The target is a bacterial ABM domain-containing protein.

Target sequence: MAATYLNNVRVRCKEGCEDKFIAETKQWVNPEGMLDAYWAKTGERSYCFVGLWESEEKLVAARPVMIEHLNRVREFFEELSPDLGVTDPVSGSVVTHKA

Starting nanobody (VHH), numbered sequentially along the chain: QVQLVESGGGLVQAGDSLRLSCAASGRTISSYDMAWFRQAPGKEREFVAAIIWGDDSTYYADSVRGRFTISKDNAKNTVNLRMNSLKSEDTAIYYCAASVLMSFKPRANERSVNYWGQGTQVTVSS

Predicted complex (target, then binder):
């Protein structure tokens, strides 16, 4: 099934917290409607989450579980900037897909 | 898809109160972070207030804290902004906004807003 919606969260880990953060990400279980989930390292102590979803409705329904997981890892993150705070999230409908 | 329609704008005197309403359709507002932004002539659109999905925590820009109150009415599927002690610098187009975000606190940054209303004009005369 191709994803119709995605979300993305950018974060930066505190010094010395990367291994603990990565270990927590390995405990993840996809909620209903999440087709794939990735954490990628995008720079020094910098990480990007991408969730691929069946629909916006599935993401909305899963938001309590997504927030609960994020709360478990919150202590490992530092502030990105005064304007952004700790996380930099976006979401949106898939406009093109190439397999 | 969510459609947002603002109402309640108008011309008022400094010191007056005004209540803006944002009617949502397509989905319930309980599924979103809801916010108000405003744009004065010749200025960038700026954050005013937000009410966050879940615990309904509220956040305000420093310029309106103590004067404005954001609230929601789940039964009517509306988000409201009560504006007290209005000043001439509150003159702006006020926009309702909805976001589907995974965040620890509201976005003051408009780039993460998924749905915008068309806006309602508030004019505060001296």
């Amino acid at each position: 099934m191709a994803a119709t919606y995605l979300n993305n969260v950018r974060v930066r880990c505190k010094e010395g917290c990367e291994d603990k953060f990565i270990a927590e990400t390995k405990q993840w279980v996809n909620p209903e409607g999440m087709l794939d989930a990735y954490w990628a390292k995008t720079g020094e102590r910098s990480y990007c989450f991408v969730g691929l979803w069946e629909s916006e409705e599935k993401l909305v329904a899963a938001r309590p579980v997504m927030i609960e997981h994020l709360n478990r890892v919150r202590e490992f993150f530092e502030e990105l900037s005064p304007d952004l705070g700790v996380t930099d999230p976006v979401s949106g409908s898939v406009v093109t897909h190439k397999a | 898809q969510v459609q947002l329609v603002e109402s309640g704008g108008g011309l008022v005197q400094a010191g007056d109160s005004l209540r803006l309403s944002c009617a949502a359709s397509g989905r319930t507002i309980s599924s979103y972070d809801m916010a108000w932004f405003r744009q004065a002539p010749g200025k960038e659109r700026e954050f005013v207030a937000a009410i966050i999905w879940g615990d309904d925590s509220t956040y305000y820009a420093d310029s309106v804290r103590g004067r404005f109150t954001i609230s929601k009415d789940n039964a009517k599927n509306t988000v409201n902004l009560r504006m007290n002690s209005l000043k001439s610098e509150d003159t702006a187009i006020y926009y309702c906004a909805a976001s589907v975000l995974m965040s620890f606190k509201p976005r003051a940054n408009e780039r993460s807003v998924n749905y915008w209303g068309q806006g309602t004009q508030v004019t505060v005369s001296s």

All structures and outcomes here are computed rather than measured, with each effect judged by comparing predicted interfaces.

## Variant 1: S31→R

Binder S31, in CDR1, only grazes target V60 and R63. Carrying S31→R, the binder is predicted to bind like the baseline, which remains the starting design. The arginine lies against target V60 and P64 and hydrogen bonds to the backbone of A61, while its own backbone bonds to R63. Binder R27 loses its packing against target E57, which may offset these gains.

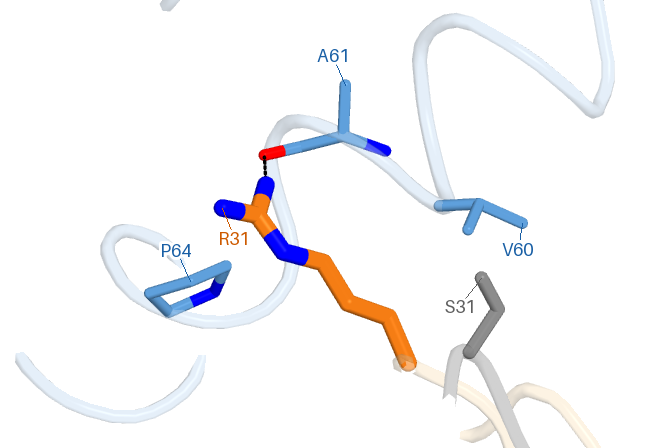
S31→R beside target V60, A61 and P64, with the old side chain gray, the new one orange and target residues blue. Only one of the repeated predictions is pictured each time, with dashes for its possible hydrogen bonds; only those that persist from model to model count as bonds in the text.

## Variant 2: R111→Y

Binder R111, in CDR3, forms a salt bridge with target D88. R111→Y, when placed in the baseline, leaves predicted binding where it was and is not kept. The tyrosine finds no lasting contact, so the salt bridge appears to contribute little, as is common for charge pairs that compete with water.

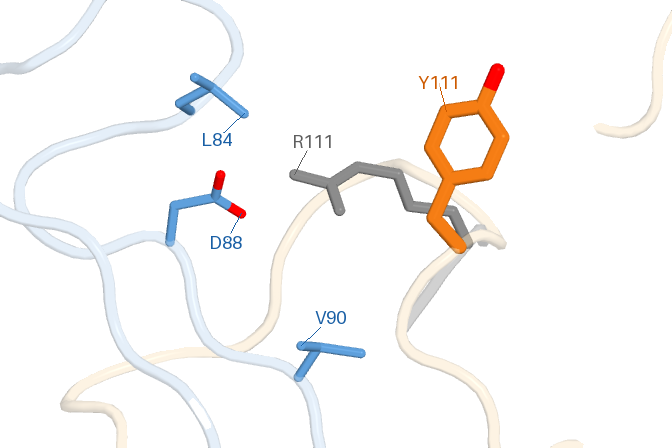
R111→Y with target L84, D88 and V90.

## Variant 3: W53→Y

Binder W53, in CDR2, rests on target R63, P64 and I67, a helical patch. W53→Y is worth a look because it doesn't move predicted binding, and the baseline stands. Tyrosine covers the same residues, suggesting that a smaller aromatic ring is enough for this surface.

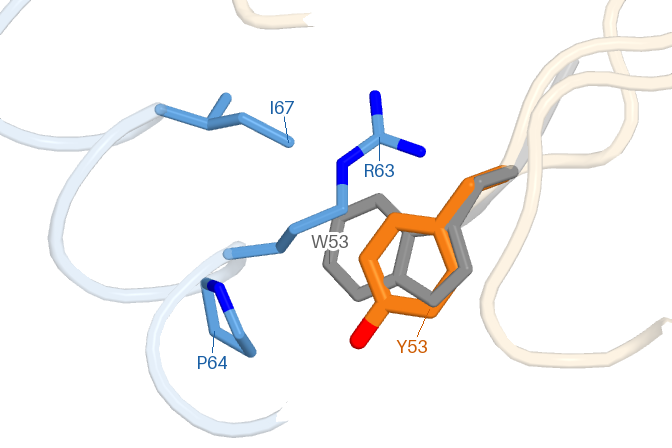
W53→Y with target R63, P64 and I67.

## Variant 4: N109→G

Binder N109, in CDR3, brushes target loop residue L84. Carrying N109→G, the binder is expected to bind worse than the baseline, so asparagine stays. Glycine makes no steady contact, but so small a loss hardly explains the result. Added backbone flexibility may unsettle the loop.

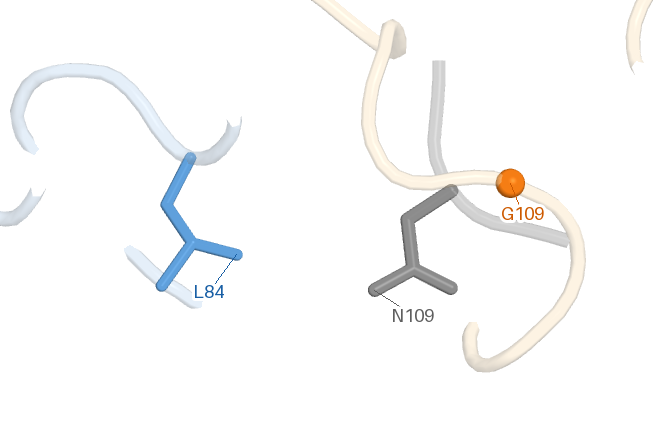
N109→G near target L84.

## Variant 5: N114→Y

Binder N114, in CDR3, hydrogen bonds to the backbone of target strand residue S91. N114→Y, when placed in the baseline, shifts predicted binding sharply for the worse and is dropped. The complex cannot be placed reliably, so there are no new contacts to interpret. A bulky ring may simply not fit this close to the strand.

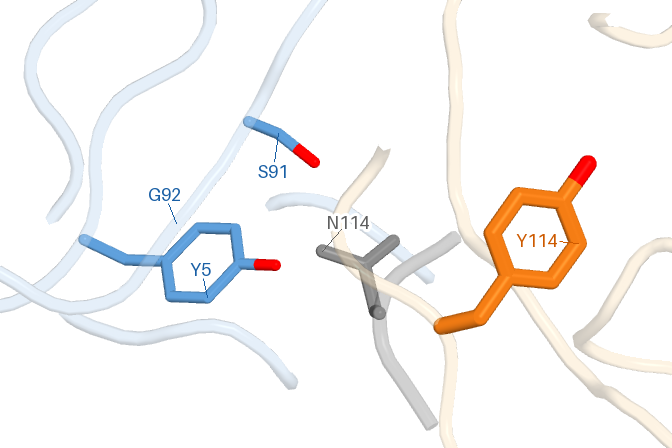
N114→Y with target Y5, S91 and G92.

## Variant 6: M102→L and R107→A

In CDR3, binder M102 sits against target V9 and M66, between strand and helix, while binder R107 skims target L84. The pair is worth a look because it improves predicted binding, and it becomes the baseline.

Leucine contacts target R63 and M66, and alanine has no stable partner. Binder K105 gains a hydrogen bond to the backbone of target P82, and binder V100 and S103 gain packing against target E56 and P89, respectively. Leucine may fill the hydrophobic site with less flexibility than methionine, or removing arginine may make room for K105. Neither substitution can be credited alone.

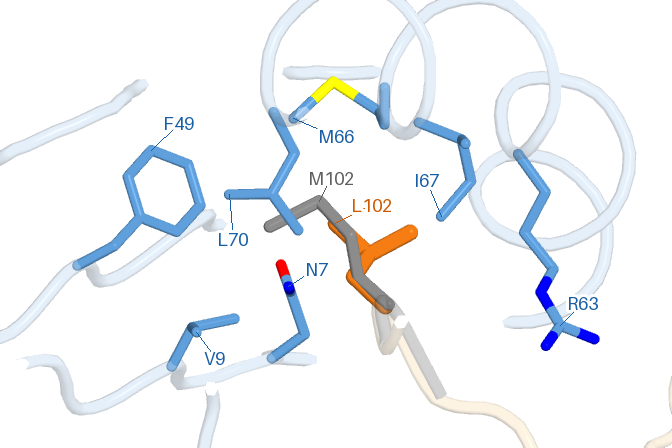
M102→L with target V9, R63, M66, L70 and their neighbors.

## Variant 7: R27→S and Y115→F

Binder R27, in CDR1, lies along target E57 and forms a salt bridge with it. Binder Y115, in CDR3, leans on target E56 and hydrogen bonds to it. Carrying R27→S and Y115→F, the binder is predicted to bind worse than the baseline, and neither is kept. Serine loses steady contact, and phenylalanine, lacking the hydroxyl, only grazes E56. This acidic patch probably needs polar partners, though the cost cannot be divided between the substitutions.

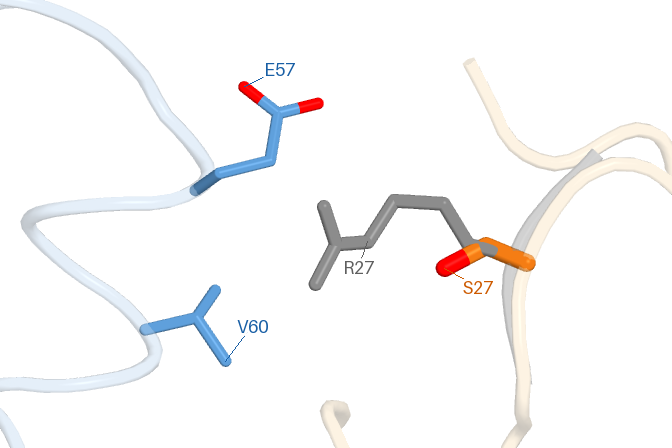
R27→S with target E57 and V60.

## Variant 8: R27→K

Binder R27 pairs with target E57 through both charge and packing. R27→K, when placed in the baseline, leaves modelled binding about unchanged, and arginine stays. Lysine forms salt bridges with target E56 and E57, while binder Y32 loses its hydrogen bond to E56. Either long, positive side chain seems to serve here.

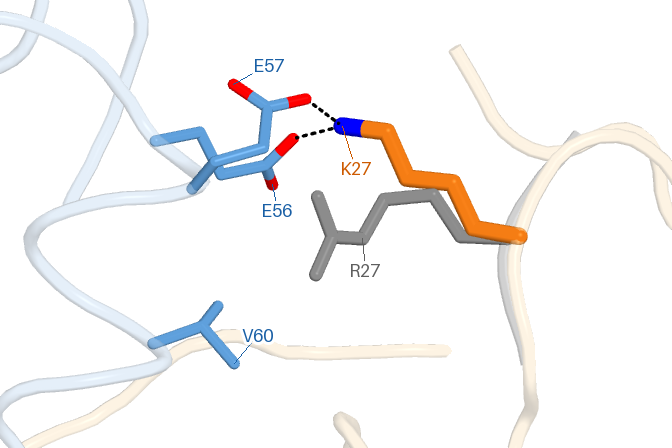
R27→K with target E56, E57 and V60.

## Variant 9: L102→D and A107→R

Binder L102 nestles against target R63 and M66, and binder A107 has no steady partner. L102→D with A107→R impairs predicted binding, so the baseline stands.

Aspartate makes only glancing contact with target R63 and P89, and the restored arginine with target D83. Neighboring contacts rearrange, with binder V100 trading its backbone hydrogen bond from target S91 to R63 and binder F104 leaving target V86. A carboxylate probably suits the hydrophobic site poorly, even with R63 nearby, but the arginine may share the blame.

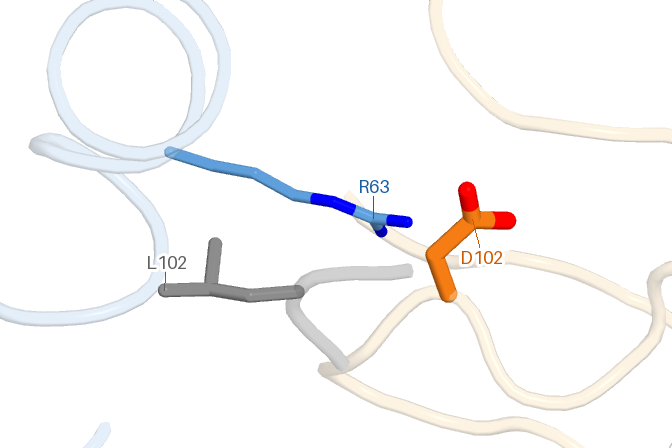
L102→D near target R63, with the old binder laid onto the new pose.

## Variant 10: L102→Y and K105→R

Binder L102 contacts target R63 and M66, while binder K105 hydrogen bonds to the backbone of target P82. Carrying L102→Y and K105→R, the binder is expected to bind worse than the baseline, and both are discarded. Tyrosine lies against target N7 and M66. Arginine loses the hydrogen bond and merely skims target P82, L84 and G85. Either an oversized ring or the missing bond could account for the decline.

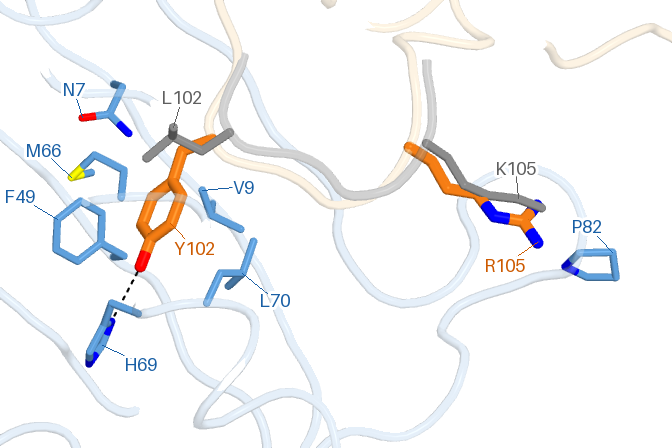
L102→Y and K105→R with target N7, V9, M66, P82 and nearby residues.

## Variant 11: S112→M

Binder S112, in CDR3, hydrogen bonds to the backbone of target P89. S112→M, when placed in the baseline, favorably shifts predicted binding and is carried forward. Methionine gives up that bond but reaches across target L84 and P89. Binder S103 gains a hydrogen bond to target T87, while binder N114 loses its bond to target S91. Covering nonpolar surface is likely worth more here than the serine's polar contact.

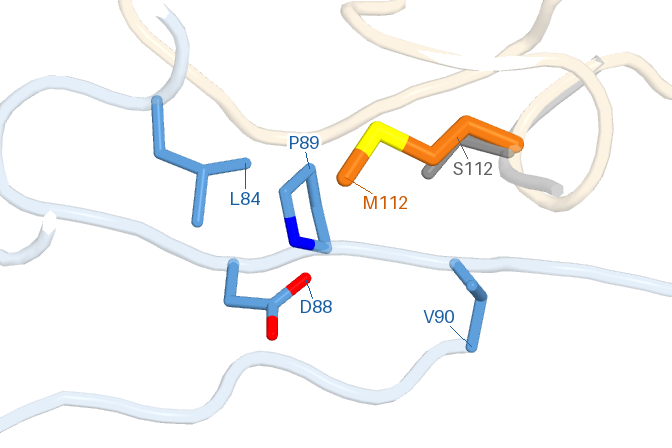
S112→M with target L84, D88, P89 and V90.

## Variant 12: W53→F

Binder W53 covers target R63, P64 and I67. W53→F is worth a look because it doesn't move computed binding, and tryptophan is retained. Phenylalanine keeps the same partners. Together with the tyrosine result, this suggests that the patch uses a flat ring face and needs no polar group on it.

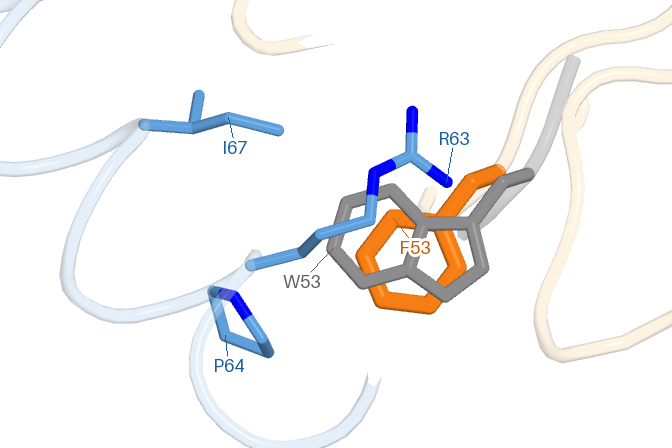
W53→F with target R63, P64 and I67.

## Variant 13: S31→L

In the current baseline, the backbone of binder S31 hydrogen bonds to target R63. Carrying S31→L, the binder is predicted to bind worse, so serine stays. Leucine keeps that bond and adds packing against target V60, so the contacts do not explain the decline. Size alone is an unlikely cause, since arginine was tolerated in an earlier baseline. The position may prefer a polar side chain.

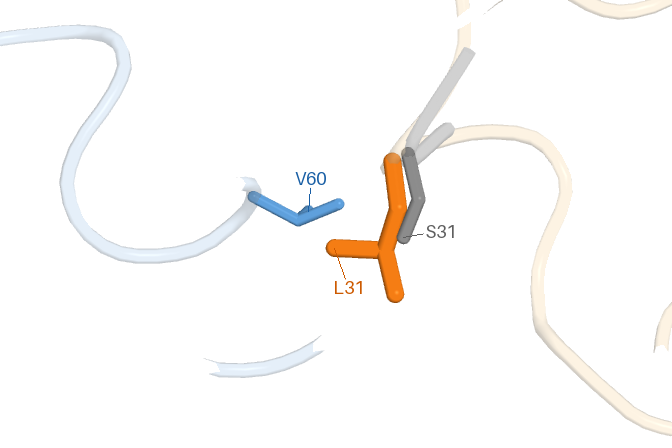
S31→L beside target V60.

## Variant 14: A107→K

Binder A107 makes no lasting contact with the target. A107→K, when placed in the baseline, shifts predicted binding very unfavorably and is dropped. The lysine lies against target L84 and hydrogen bonds to the backbone of P82, while binder K105 loses its own bond there. Binder R27 also loses its salt bridge with target E57. The new lysine may displace K105 and disturb the wider pose.

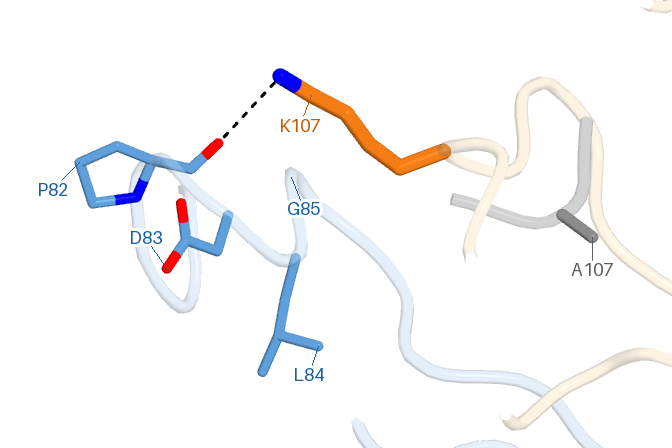
A107→K with target P82, D83, L84 and G85, the old binder laid onto the new pose.

## Variant 15: W53→V and A108→L

Binder W53 spans target R63, P64 and I67, and binder A108, in CDR3, touches target D83. W53→V with A108→L impairs predicted binding, and the baseline is unchanged. Valine reaches only R63, leucine still contacts D83, and binder S31 loses its backbone bond to target R63. Uncovering P64 and I67 is a plausible cause, given that both aromatic replacements were tolerated, but leucine beside an acidic residue could also contribute.

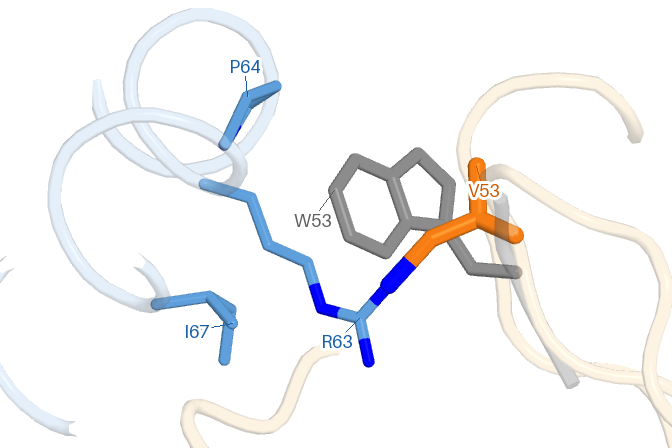
W53→V with target R63, P64 and I67.

## Variant 16: Y32→D

Binder Y32, in CDR1, hydrogen bonds to target E56. Carrying Y32→D, the binder is predicted to bind better, and this variant becomes the baseline.

Aspartate itself only brushes target V60 and R63. Binder R27 gives up its salt bridge with target E57 and settles against E56 and V60, while binder S31 gains a hydrogen bond to the backbone of V60. Binder W53 loses contact with target R63, and binder V100 loses its bond to target S91. The benefit is probably indirect, with removal of the ring letting CDR1 reseat on the helix.

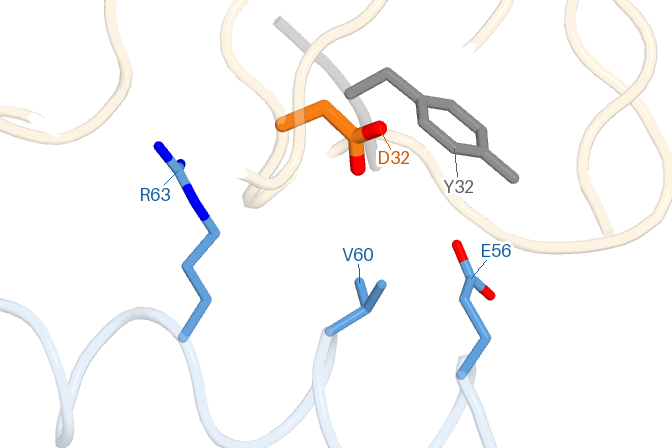
Y32→D with target E56, V60 and R63.

## Variant 17: A107→K

Binder A107 still has no steady partner in the baseline containing D32. Here A107→K shifts predicted binding strongly for the worse, and alanine stays. Lysine rests on target L84, and binder K105 again loses its hydrogen bond to target P82. Binder L102 loses contact with target V9 and its backbone bond to T87, while binder F104 picks up target F77 and T87. The repeated loss at K105 suggests that lysine at 107 interferes with how CDR3 meets this loop.

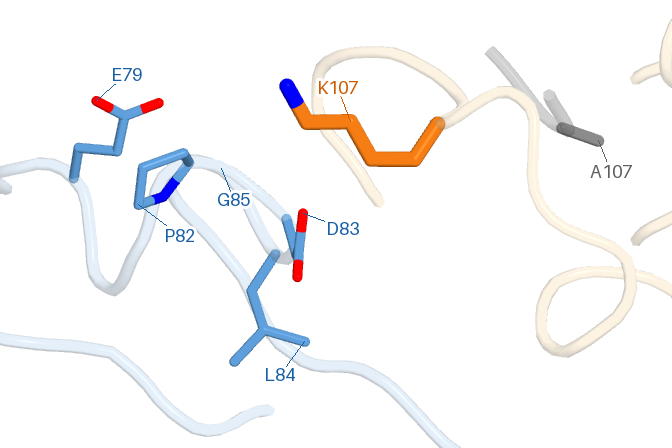
A107→K with target E79, P82, D83, L84 and G85, the old binder laid onto the new pose.

## The resulting design

The best design is variant 16, which carries Y32→D, M102→L, R107→A and S112→M. It is predicted to bind far better than the starting nanobody, and its modelled interface is confident.

Sequence: QVQLVESGGGLVQAGDSLRLSCAASGRTISSDDMAWFRQAPGKEREFVAAIIWGDDSTYYADSVRGRFTISKDNAKNTVNLRMNSLKSEDTAIYYCAASVLLSFKPAANERMVNYWGQGTQVTVSS

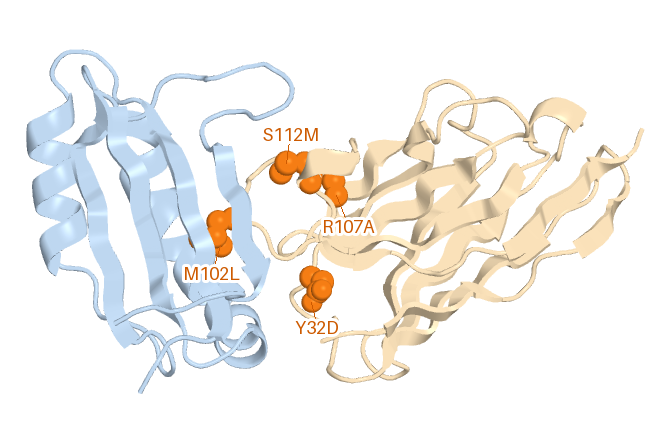
The whole final complex, with the target pale blue, the binder pale orange and side chains that differ from the start as orange spheres.

## What this target wants

The predictions favor a hydrophobic CDR3 spanning the target's helix and strand. Binder V100 covers target L59 and V60, L101 lies along P89 to S91, L102 sits among V9, M66 and L70, and F104 meets L70, N71, R74 and V86. Of these binder positions, only 102 was varied, always alongside another substitution, and leucine features in the best result. Methionine at 112 adds useful cover over target P89, and an aromatic ring at 53 suits target P64 and I67.

Around this core, the models favor arginine or lysine at binder 27 and the hydroxyl of Y115 facing the target's acidic E56 and E57 patch, with aspartate preferred to tyrosine at 32. Target R63 pairs with binder D33, which is untested, and with the binder's backbone. Keeping K105 bonded to target P82, with alanine at 107, also appears favorable, whereas the R111 salt bridge seems dispensable.

The predictions argue most strongly against lysine at binder 107 and tyrosine at 114, and also against glycine at 109 and leucine at 31. Aspartate or tyrosine at 102 and valine at 53 look unfavorable too, though only on evidence from paired substitutions.